# Shaping a minibinder for a loop-rich peptidase surface

A protein surface built largely from loops poses a mixed chemical problem. Nonpolar side chains lie among charged groups and exposed backbone, so a binder must cover the greasy patches without leaving buried polar atoms unpaired. The target here, the peptidase M52/hydrogen uptake protein from Pseudonocardiaceae, presents such a surface.

Target sequence: MRPRVLVAGIGNIFLSDDGFGVEVIKELEGADLPPWVQIADYGIAGMHLAYDLMGGYDTTILLDATPHGRPPGTLSLIEADTEDLAAASIDAHGMQPDAVFRLLRLLGGDAGRVLLVGCEPACLDEGIGLSPEVAAAVPAAVRAVTELTWGTSPQLQTTEV

Starting minibinder, 63 residues: PNFIELSPEVLRRIRARIERIPDFGEFVRTFEELAALPLSFRAYQDLRDLFAEVAEEKRRRAQ

Predicted starting complex, target first:
Amino acid sequence: MRPRVLVAGIGNIFLSDDGFGVEVIKELEGADLPPWVQIADYGIAGMHLAYDLMGGYDTTILLDATPHGRPPGTLSLIEADTEDLAAASIDAHGMQPDAVFRLLRLLGGDAGRVLLVGCEPACLDEGIGLSPEVAAAVPAAVRAVTELTWGTSPQLQTTEV
Amino acid sequence: PNFIELSPEVLRRIRARIERIPDFGEFVRTFEELAALPLSFRAYQDLRDLFAEVAEEKRRRAQ
């Protein structure tokens, strides 16, 4: 049985580096991804992300700008506990992921294994376009996501070894 | 649930209004406020595309 995998880009493209997730999704449209993987640019449309997650996924990969006080352009990969996401209060970057996961839990949906691919922003001011540091991180983020999606492949037993 | 659709007429009226917003901070807040409505996903995409087009026009005029 093939897994159900969603790659969701999050962020407000009018807030400079908050467009990171959306830009990675744009680049992923040209990437070599497994046929069971769905990619989508949700931007700040959190209600639609919650709605789609109610359809059920084995793995959900979120792409988002994540300020943690690290050098701008630093990528991170975090496996998130959906209970922690639902309980968390997140300062607005135009979307409230905690509200999305609270709604998902209330309605009995399942995001499966949740992975966050984050990038440290240099700038979150009003503006269009990524800073040089964050733009330089996009190719590596695309590679990381591509590798994560192929890691969801069903294992095939082999007797050759 | 019933989602809001944005007709071409409504989109045209929105374009006319946001073209006149001189402060980009107000422009972004207007996008965020409209995107918070229970829009259909198509309406959300049309709205975002409209704001992006207008923002690019504003940037070009400022050069």
């Amino acid at each position: 049985m093939r897994p159900r995998v969603l790659v969701a880009g999050i962020g407000n493209i009018f807030l400079s580096d908050d467009g990171f997730g959306v830009e990675v999704i744009k680049e992923l449209e040209g990437a070599d991804l497994p046929p069971w993987v769905q990619i989508a640019d949700y931007g700040i449309a959190g209600m639609h992300l919650a709605y789609d997650l109610m359809g059920g996924y084995d793995t959900t990969i979120l792409l988002d700008a994540t300020p943690h006080g690290r050098p701008p352009g630093t990528l991170s990969l975090i496996e998130a506990d959906t209970e922690d996401l639902a309980a968390a209060s997140i300062d607005a970057h135009g979307m409230q992921p905690d509200a999305v996961f609270r709604l998902l839990r209330l309605l009995g949906g399942d995001a499966g294994r949740v992975l966050l691919v984050g990038c440290e922003p240099a700038c979150l001011d009003e503006g269009i376009g990524l800073s040089p540091e964050v733009a330089a991180a996009v190719p590596a983020a695309v590679r990381a996501v591509t590798e994560l999606t192929w890691g969801t492949s069903p294992q095939l037993q082999t007797t050759e070894v | 649930p019933n989602f809001i659709e944005l007709s071409p007429e409504v989109l045209r009226r929105i374009r006319a209004r946001i073209e006149r917003i001189p402060d980009f901070g107000e422009f972004v807040r207007t996008f965020e406020e409209l995107a918070a409505l229970p829009l259909s996903f198509r309406a959300y995409q049309d709205l975002r595309d409209l704001f992006a087009e207008v923002a690019e026009e504003k940037r070009r005029r400022a050069q």

The structures and effects described here come from a computational model, and although plausible, they remain untested by experiment. Each round makes substitutions in the binder and ranks the variant against the parent sequence, meaning the best design so far.

## The aromatic contacts and helix 3

Round 1 changes phenylalanine 3 to asparagine and phenylalanine 31 to methionine, and the predicted effect is negative. In the parent, Phe3 lies in a loop against target Met47 and His48, while Phe31 in helix 2 meets target Phe14 and Ile44. The variant cannot be placed reliably on the target. Lost aromatic packing is a plausible cause, but neither substitution can be singled out.

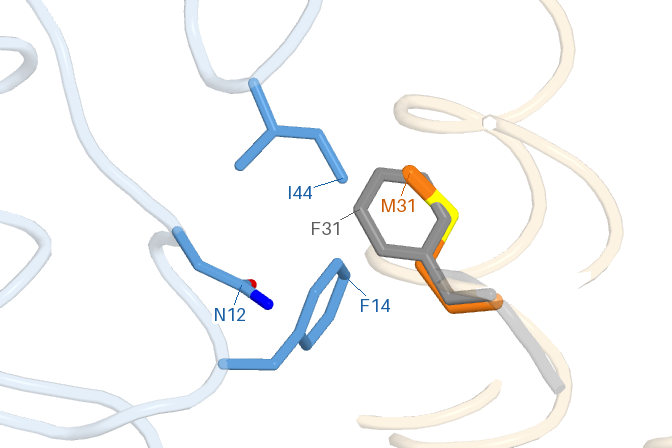
Phenylalanine 31 to methionine, with the old side chain in gray, the new one in orange, and target Asn12, Phe14 and Ile44 in blue. Throughout, dashed lines are the polar contacts of just the one model drawn; the text goes by what most predictions agree on, which may be fewer bonds.

In round 2, arginine 48 to tyrosine also has a negative predicted effect. From helix 3, the arginine rests against target Ile13 and forms a salt bridge with target Asp41. Tyrosine cannot supply that positive charge, and its own position is uncertain.

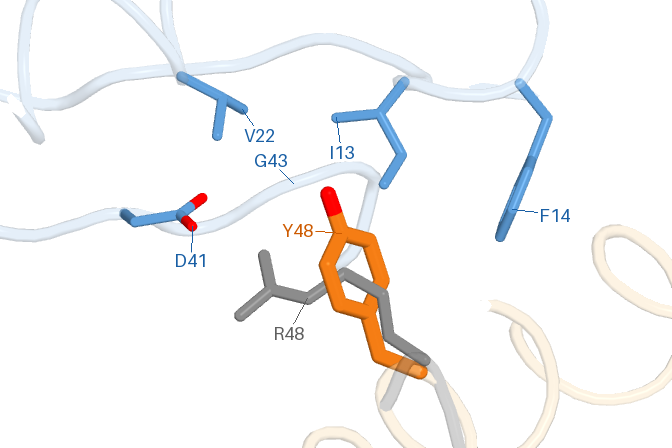
Arginine 48 to tyrosine, near target Ile13, Phe14 and Asp41.

Round 3 combines glutamate 32 to tyrosine with arginine 48 to histidine, again with a negative predicted effect. The substitutions replace a helix 2 side chain that hydrogen-bonds to target Asn12, along with the partner of target Asp41. Histidine is shorter than arginine and mostly neutral, but the model offers no dependable arrangement, and either change could be responsible.

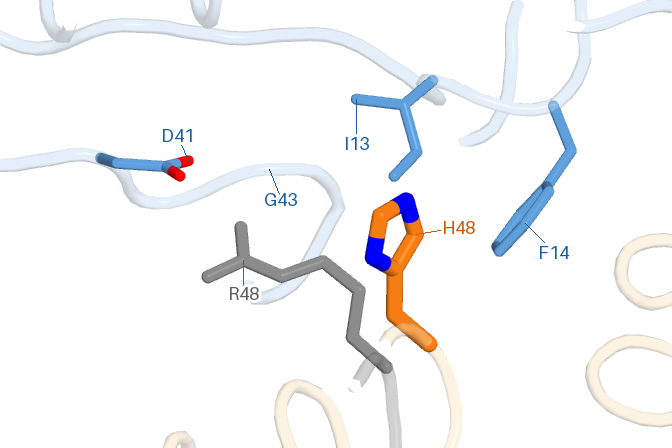
Arginine 48 to histidine, with the variant laid onto the earlier design's pose beside target Ile13, Phe14 and Asp41.

Round 4 changes phenylalanine 41 to leucine and phenylalanine 51 to alanine, both in helix 3. The predicted effect is strongly positive, and the variant becomes the parent sequence. Leu41 keeps the contacts with target Tyr42 and His48 but gives up target Ala45, and Ala51 still touches target Phe14.

Elsewhere, binder Pro1 reaches target Tyr51, binder Tyr44 meets target Gly43, and binder Gln45 hydrogen-bonds to the backbone of target Asp41, although binder Leu39 loses its backbone hydrogen bond to target His48. Removing bulk may let the helix settle more closely, but this round does not separate the two substitutions.

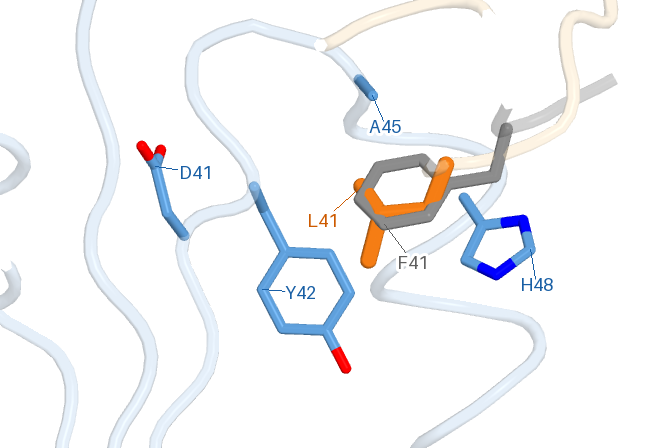
Phenylalanine 41 to leucine, beside target Tyr42, Ala45 and His48.

For glutamine 45 to histidine, in round 5, the predicted effect is strongly positive, and the substitution is carried forward. His45 preserves the hydrogen bond to the backbone of target Asp41 and also packs against that residue. A rigid ring that offers both a polar nitrogen and a flat surface probably suits this spot better than a flexible amide.

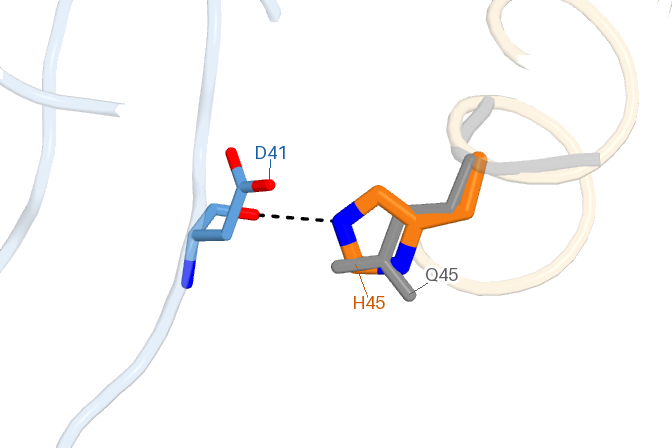
Glutamine 45 to histidine, next to target Asp41.

Round 6 takes arginine 48 to tryptophan, with a strongly negative predicted effect. The contacts with target Ile13 and Asp41 give way to an uncertain arrangement. Like tyrosine and histidine, tryptophan is presumably a poor stand-in for a flexible chain with a charged tip.

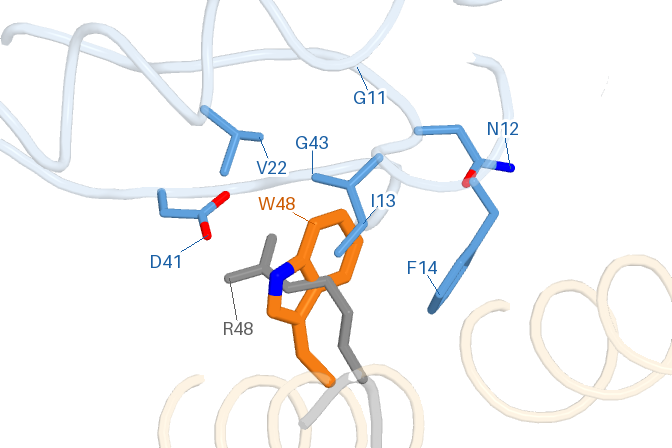
Arginine 48 to tryptophan, among target residues including Ile13, Phe14, Val22 and Asp41.

## The rim of the interface

In round 7, glutamate 56 to arginine is predicted to be neutral, so the parent sequence stands. Neither side chain at this helix 3 position makes lasting contact with the target, which probably explains why reversing the charge matters so little.

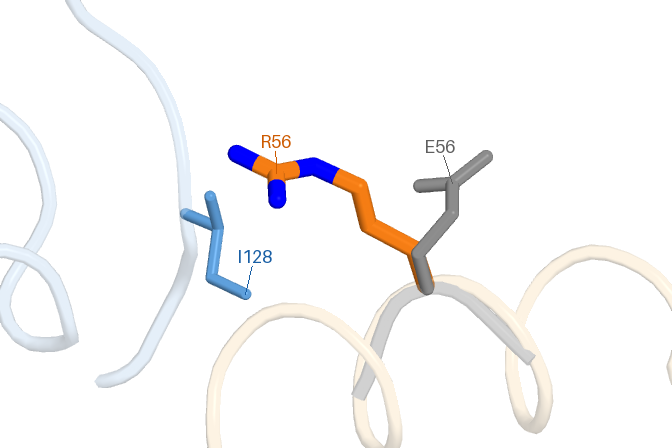
Glutamate 56 to arginine, shown with target Ile128.

Round 8 changes serine 40 to histidine. The predicted effect is negligible, and the substitution is not kept. Either residue only grazes target His48 from the loop before helix 3, and a new hydrogen bond from the backbone of binder Leu41 to that same histidine brings no evident benefit.

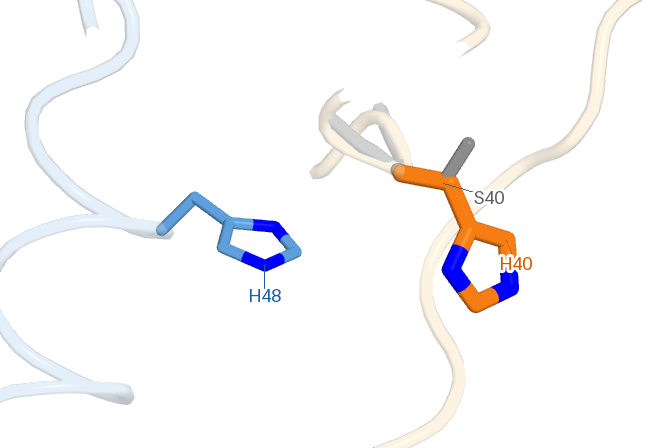
Serine 40 to histidine, near target His48.

Round 9 brings together glycine 25 to asparagine, leucine 41 to glutamate and alanine 55 to tryptophan. Their joint predicted effect is negative. Where glycine and alanine made only glancing contact, Asn25 now hydrogen-bonds to target Glu126, and Trp55 spreads over target Phe14, Glu126, Gly127 and Ile128. However, Glu41 loses target Tyr42, and binder Phe24 loses target Glu126. The cost of putting a charge at a packing position may outweigh the added contacts.

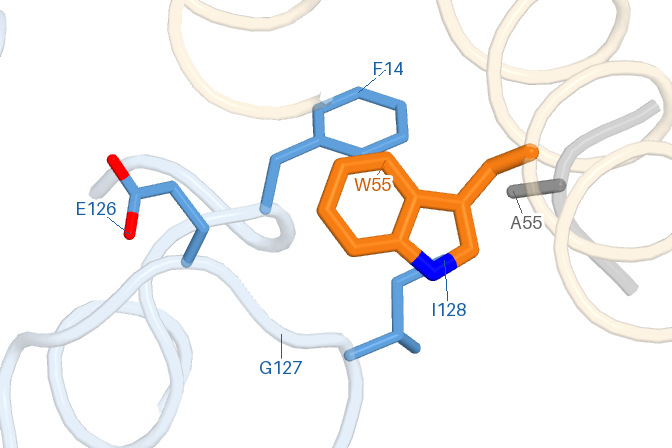
Alanine 55 to tryptophan, with target Phe14, Glu126, Gly127 and Ile128.

Serine 40 to threonine, in round 10, leaves the prediction essentially unchanged, and serine stays. Threonine brushes target His48 just as lightly, so its extra methyl group appears to add nothing useful.

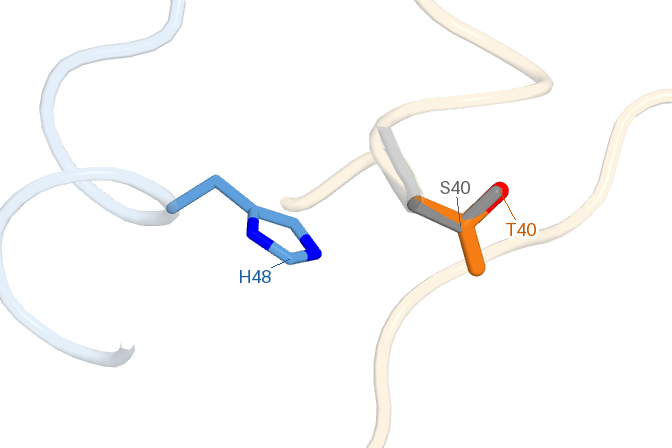
Serine 40 to threonine, beside target His48.

## Helix 2 and the amino-terminal loop

Round 11 changes phenylalanine 31 to serine, and the predicted effect is strongly negative. Serine still touches target Phe14 and gains a hydrogen bond to target Asn12, but it no longer reaches target Ile44. Binder Glu32 loses its own bond to that asparagine, and binder Tyr44 stops packing against that isoleucine. The ring thus seems both to fill a nonpolar space and to support its neighbours.

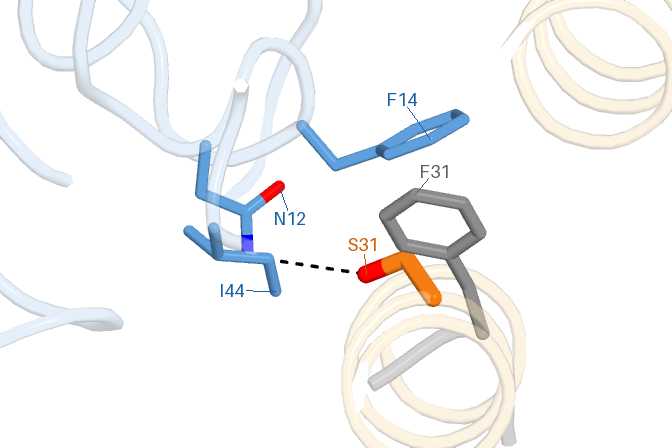
Phenylalanine 31 to serine, with target Asn12, Phe14 and Ile44.

In round 12, phenylalanine 3 to leucine has a negative predicted effect. In the current parent the ring lies against target His48 and Tyr51, whereas leucine scarcely reaches the histidine. Binder Pro1, Glu32 and Leu41 also lose packing contacts, though binder Leu39 regains its backbone hydrogen bond. Nonpolar character alone appears insufficient without the ring's reach and flat face.

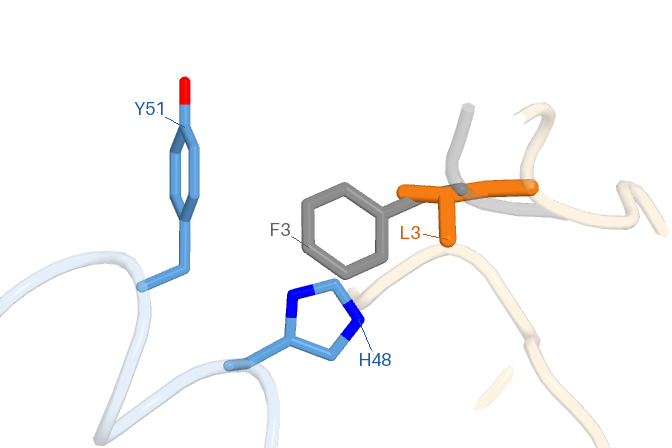
Phenylalanine 3 to leucine, near target His48 and Tyr51.

Round 13 pairs phenylalanine 3 to valine with arginine 48 to methionine, for a strongly negative predicted effect. No trustworthy placement emerges. Valine is shorter still than leucine, and methionine cannot form a salt bridge with target Asp41, so both changes may contribute.

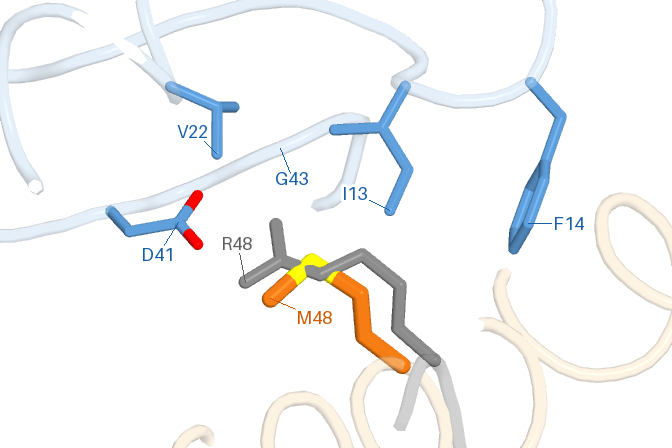
Arginine 48 to methionine, with target Ile13, Phe14 and Asp41.

Round 14 changes phenylalanine 24 to asparagine and phenylalanine 31 to glutamine. Here too the predicted effect is strongly negative. In the parent, Phe24 covers target Glu126, Gly127 and Ile128, and Phe31 spans target Phe14 and Ile44. The variant's position is unresolved, but polar amides would be expected to replace this nonpolar face of helix 2 poorly.

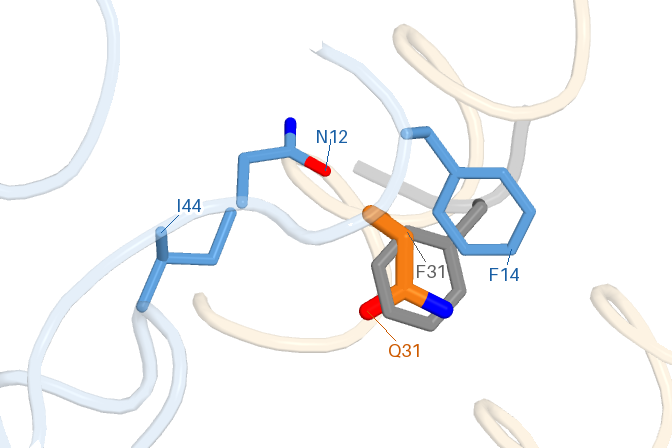
Phenylalanine 31 to glutamine, near target Asn12, Phe14 and Ile44.

## Helix 1 and the surroundings of the loop before helix 3

Round 15 changes arginine 13 to glutamate, arginine 17 to valine and leucine 41 to phenylalanine. The predicted effect is positive, and all three enter the parent sequence. Like leucine, Phe41 packs against target Tyr42 and His48, and the backbones of binder Leu39 and Phe41 now hydrogen-bond to that histidine, while binder Pro1 and Glu32 lose packing contacts.

Positions 13 and 17, in helix 1, have no stable target contact before or after, although they could act through the fold or overall charge. The return of phenylalanine hints that the gain in round 4 owes more to Ala51, but no variant isolates it.

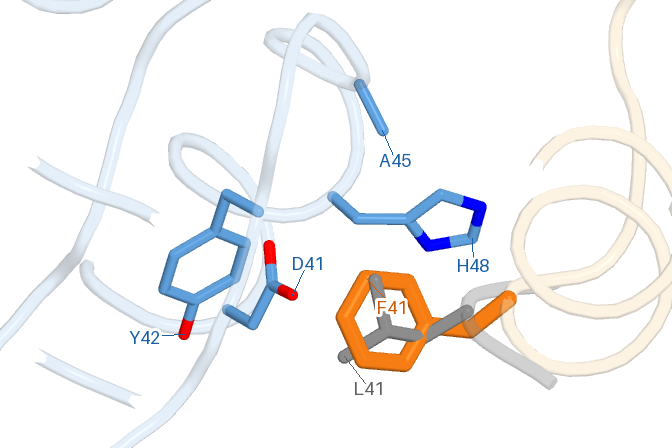
Leucine 41 to phenylalanine, beside target Tyr42, Ala45 and His48.

In round 16, serine 40 to histidine and alanine 55 to isoleucine together have a negative predicted effect. His40 loses serine's light touch on target His48. Ala55 by now contacts target Phe14 and Ile128, but Ile55 keeps only the latter, and binder Val28 also loses target Phe14. Since His40 is neutral in an earlier parent, crowding by the branched isoleucine is the likelier cause, despite contacts gained elsewhere.

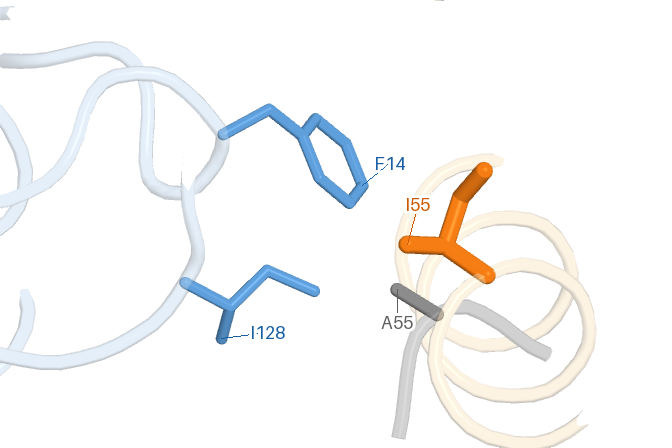
Alanine 55 to isoleucine, with target Phe14 and Ile128.

Round 17 changes valine 28 to serine and proline 38 to isoleucine, and the predicted effect is strongly negative. Ser28 keeps valine's contact with target Phe14 but loses target Glu126. Nearby in helix 2, Phe24 parts from target Glu126 and Gly127, and binder Phe27 from target Phe14, while new contacts form around target Ile44 and Ala45. Neither residue at loop position 38 steadily touches the target. The helix may shift because it loses valine's nonpolar bulk, the loop's stiffening proline, or both.

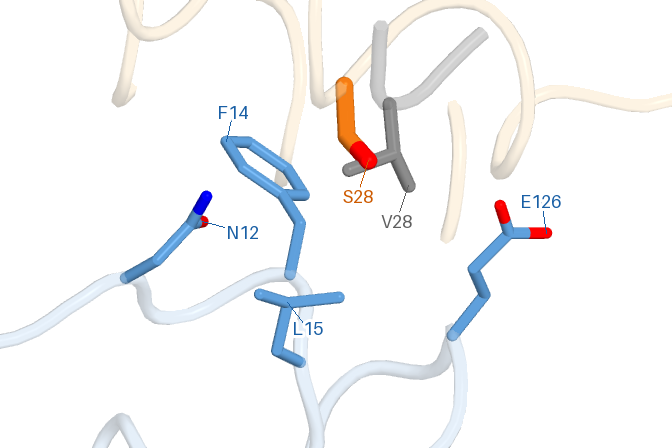
Valine 28 to serine, near target Phe14, Leu15 and Glu126.

## The interface as a whole

The best design is the round 15 variant, which is predicted to rank far above the start. It carries Glu13, Val17, His45 and Ala51, with phenylalanine restored at position 41.

Final sequence: PNFIELSPEVLREIRAVIERIPDFGEFVRTFEELAALPLSFRAYHDLRDLAAEVAEEKRRRAQ

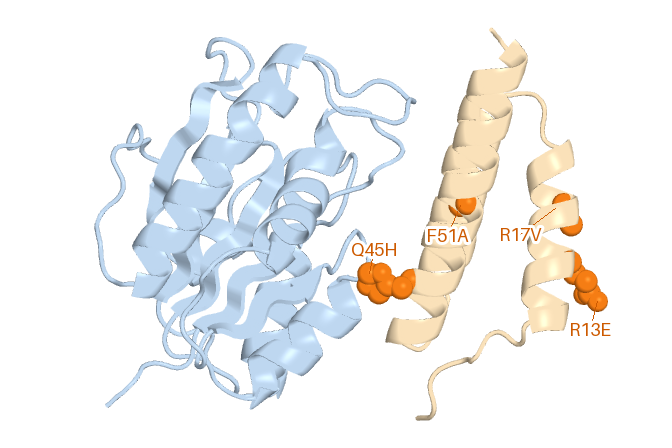
The final complex, with the target in pale blue, the binder in pale orange, and side chains that differ from the start as orange spheres.

The predictions favor a binder that surrounds target Phe14 with nonpolar side chains of complementary size: Phe27, Val28 and Phe31 from helix 2, and small alanines at positions 51, 52 and 55 from helix 3. Aromatic rings extend this surface, with binder Phe24 on target Glu126 and Gly127, binder Tyr44 along target Gly43 to Ala45, and binder Phe3 and Phe41 around target His48.

The favored polar groups each have a partner. Binder Arg48 pairs with the charge of target Asp41, binder His45 bonds to its backbone, binder Glu32 meets target Asn12, and the binder backbone at positions 39 and 41 engages target His48. Binder positions 40 and 56 tolerate the single substitutions tried. The predictions argue against replacing the arginine at 48 or putting smaller or polar side chains at 3 and 31. Less directly, they also disfavor polar residues at 24, 28 and 41 and added bulk at 51 and 55.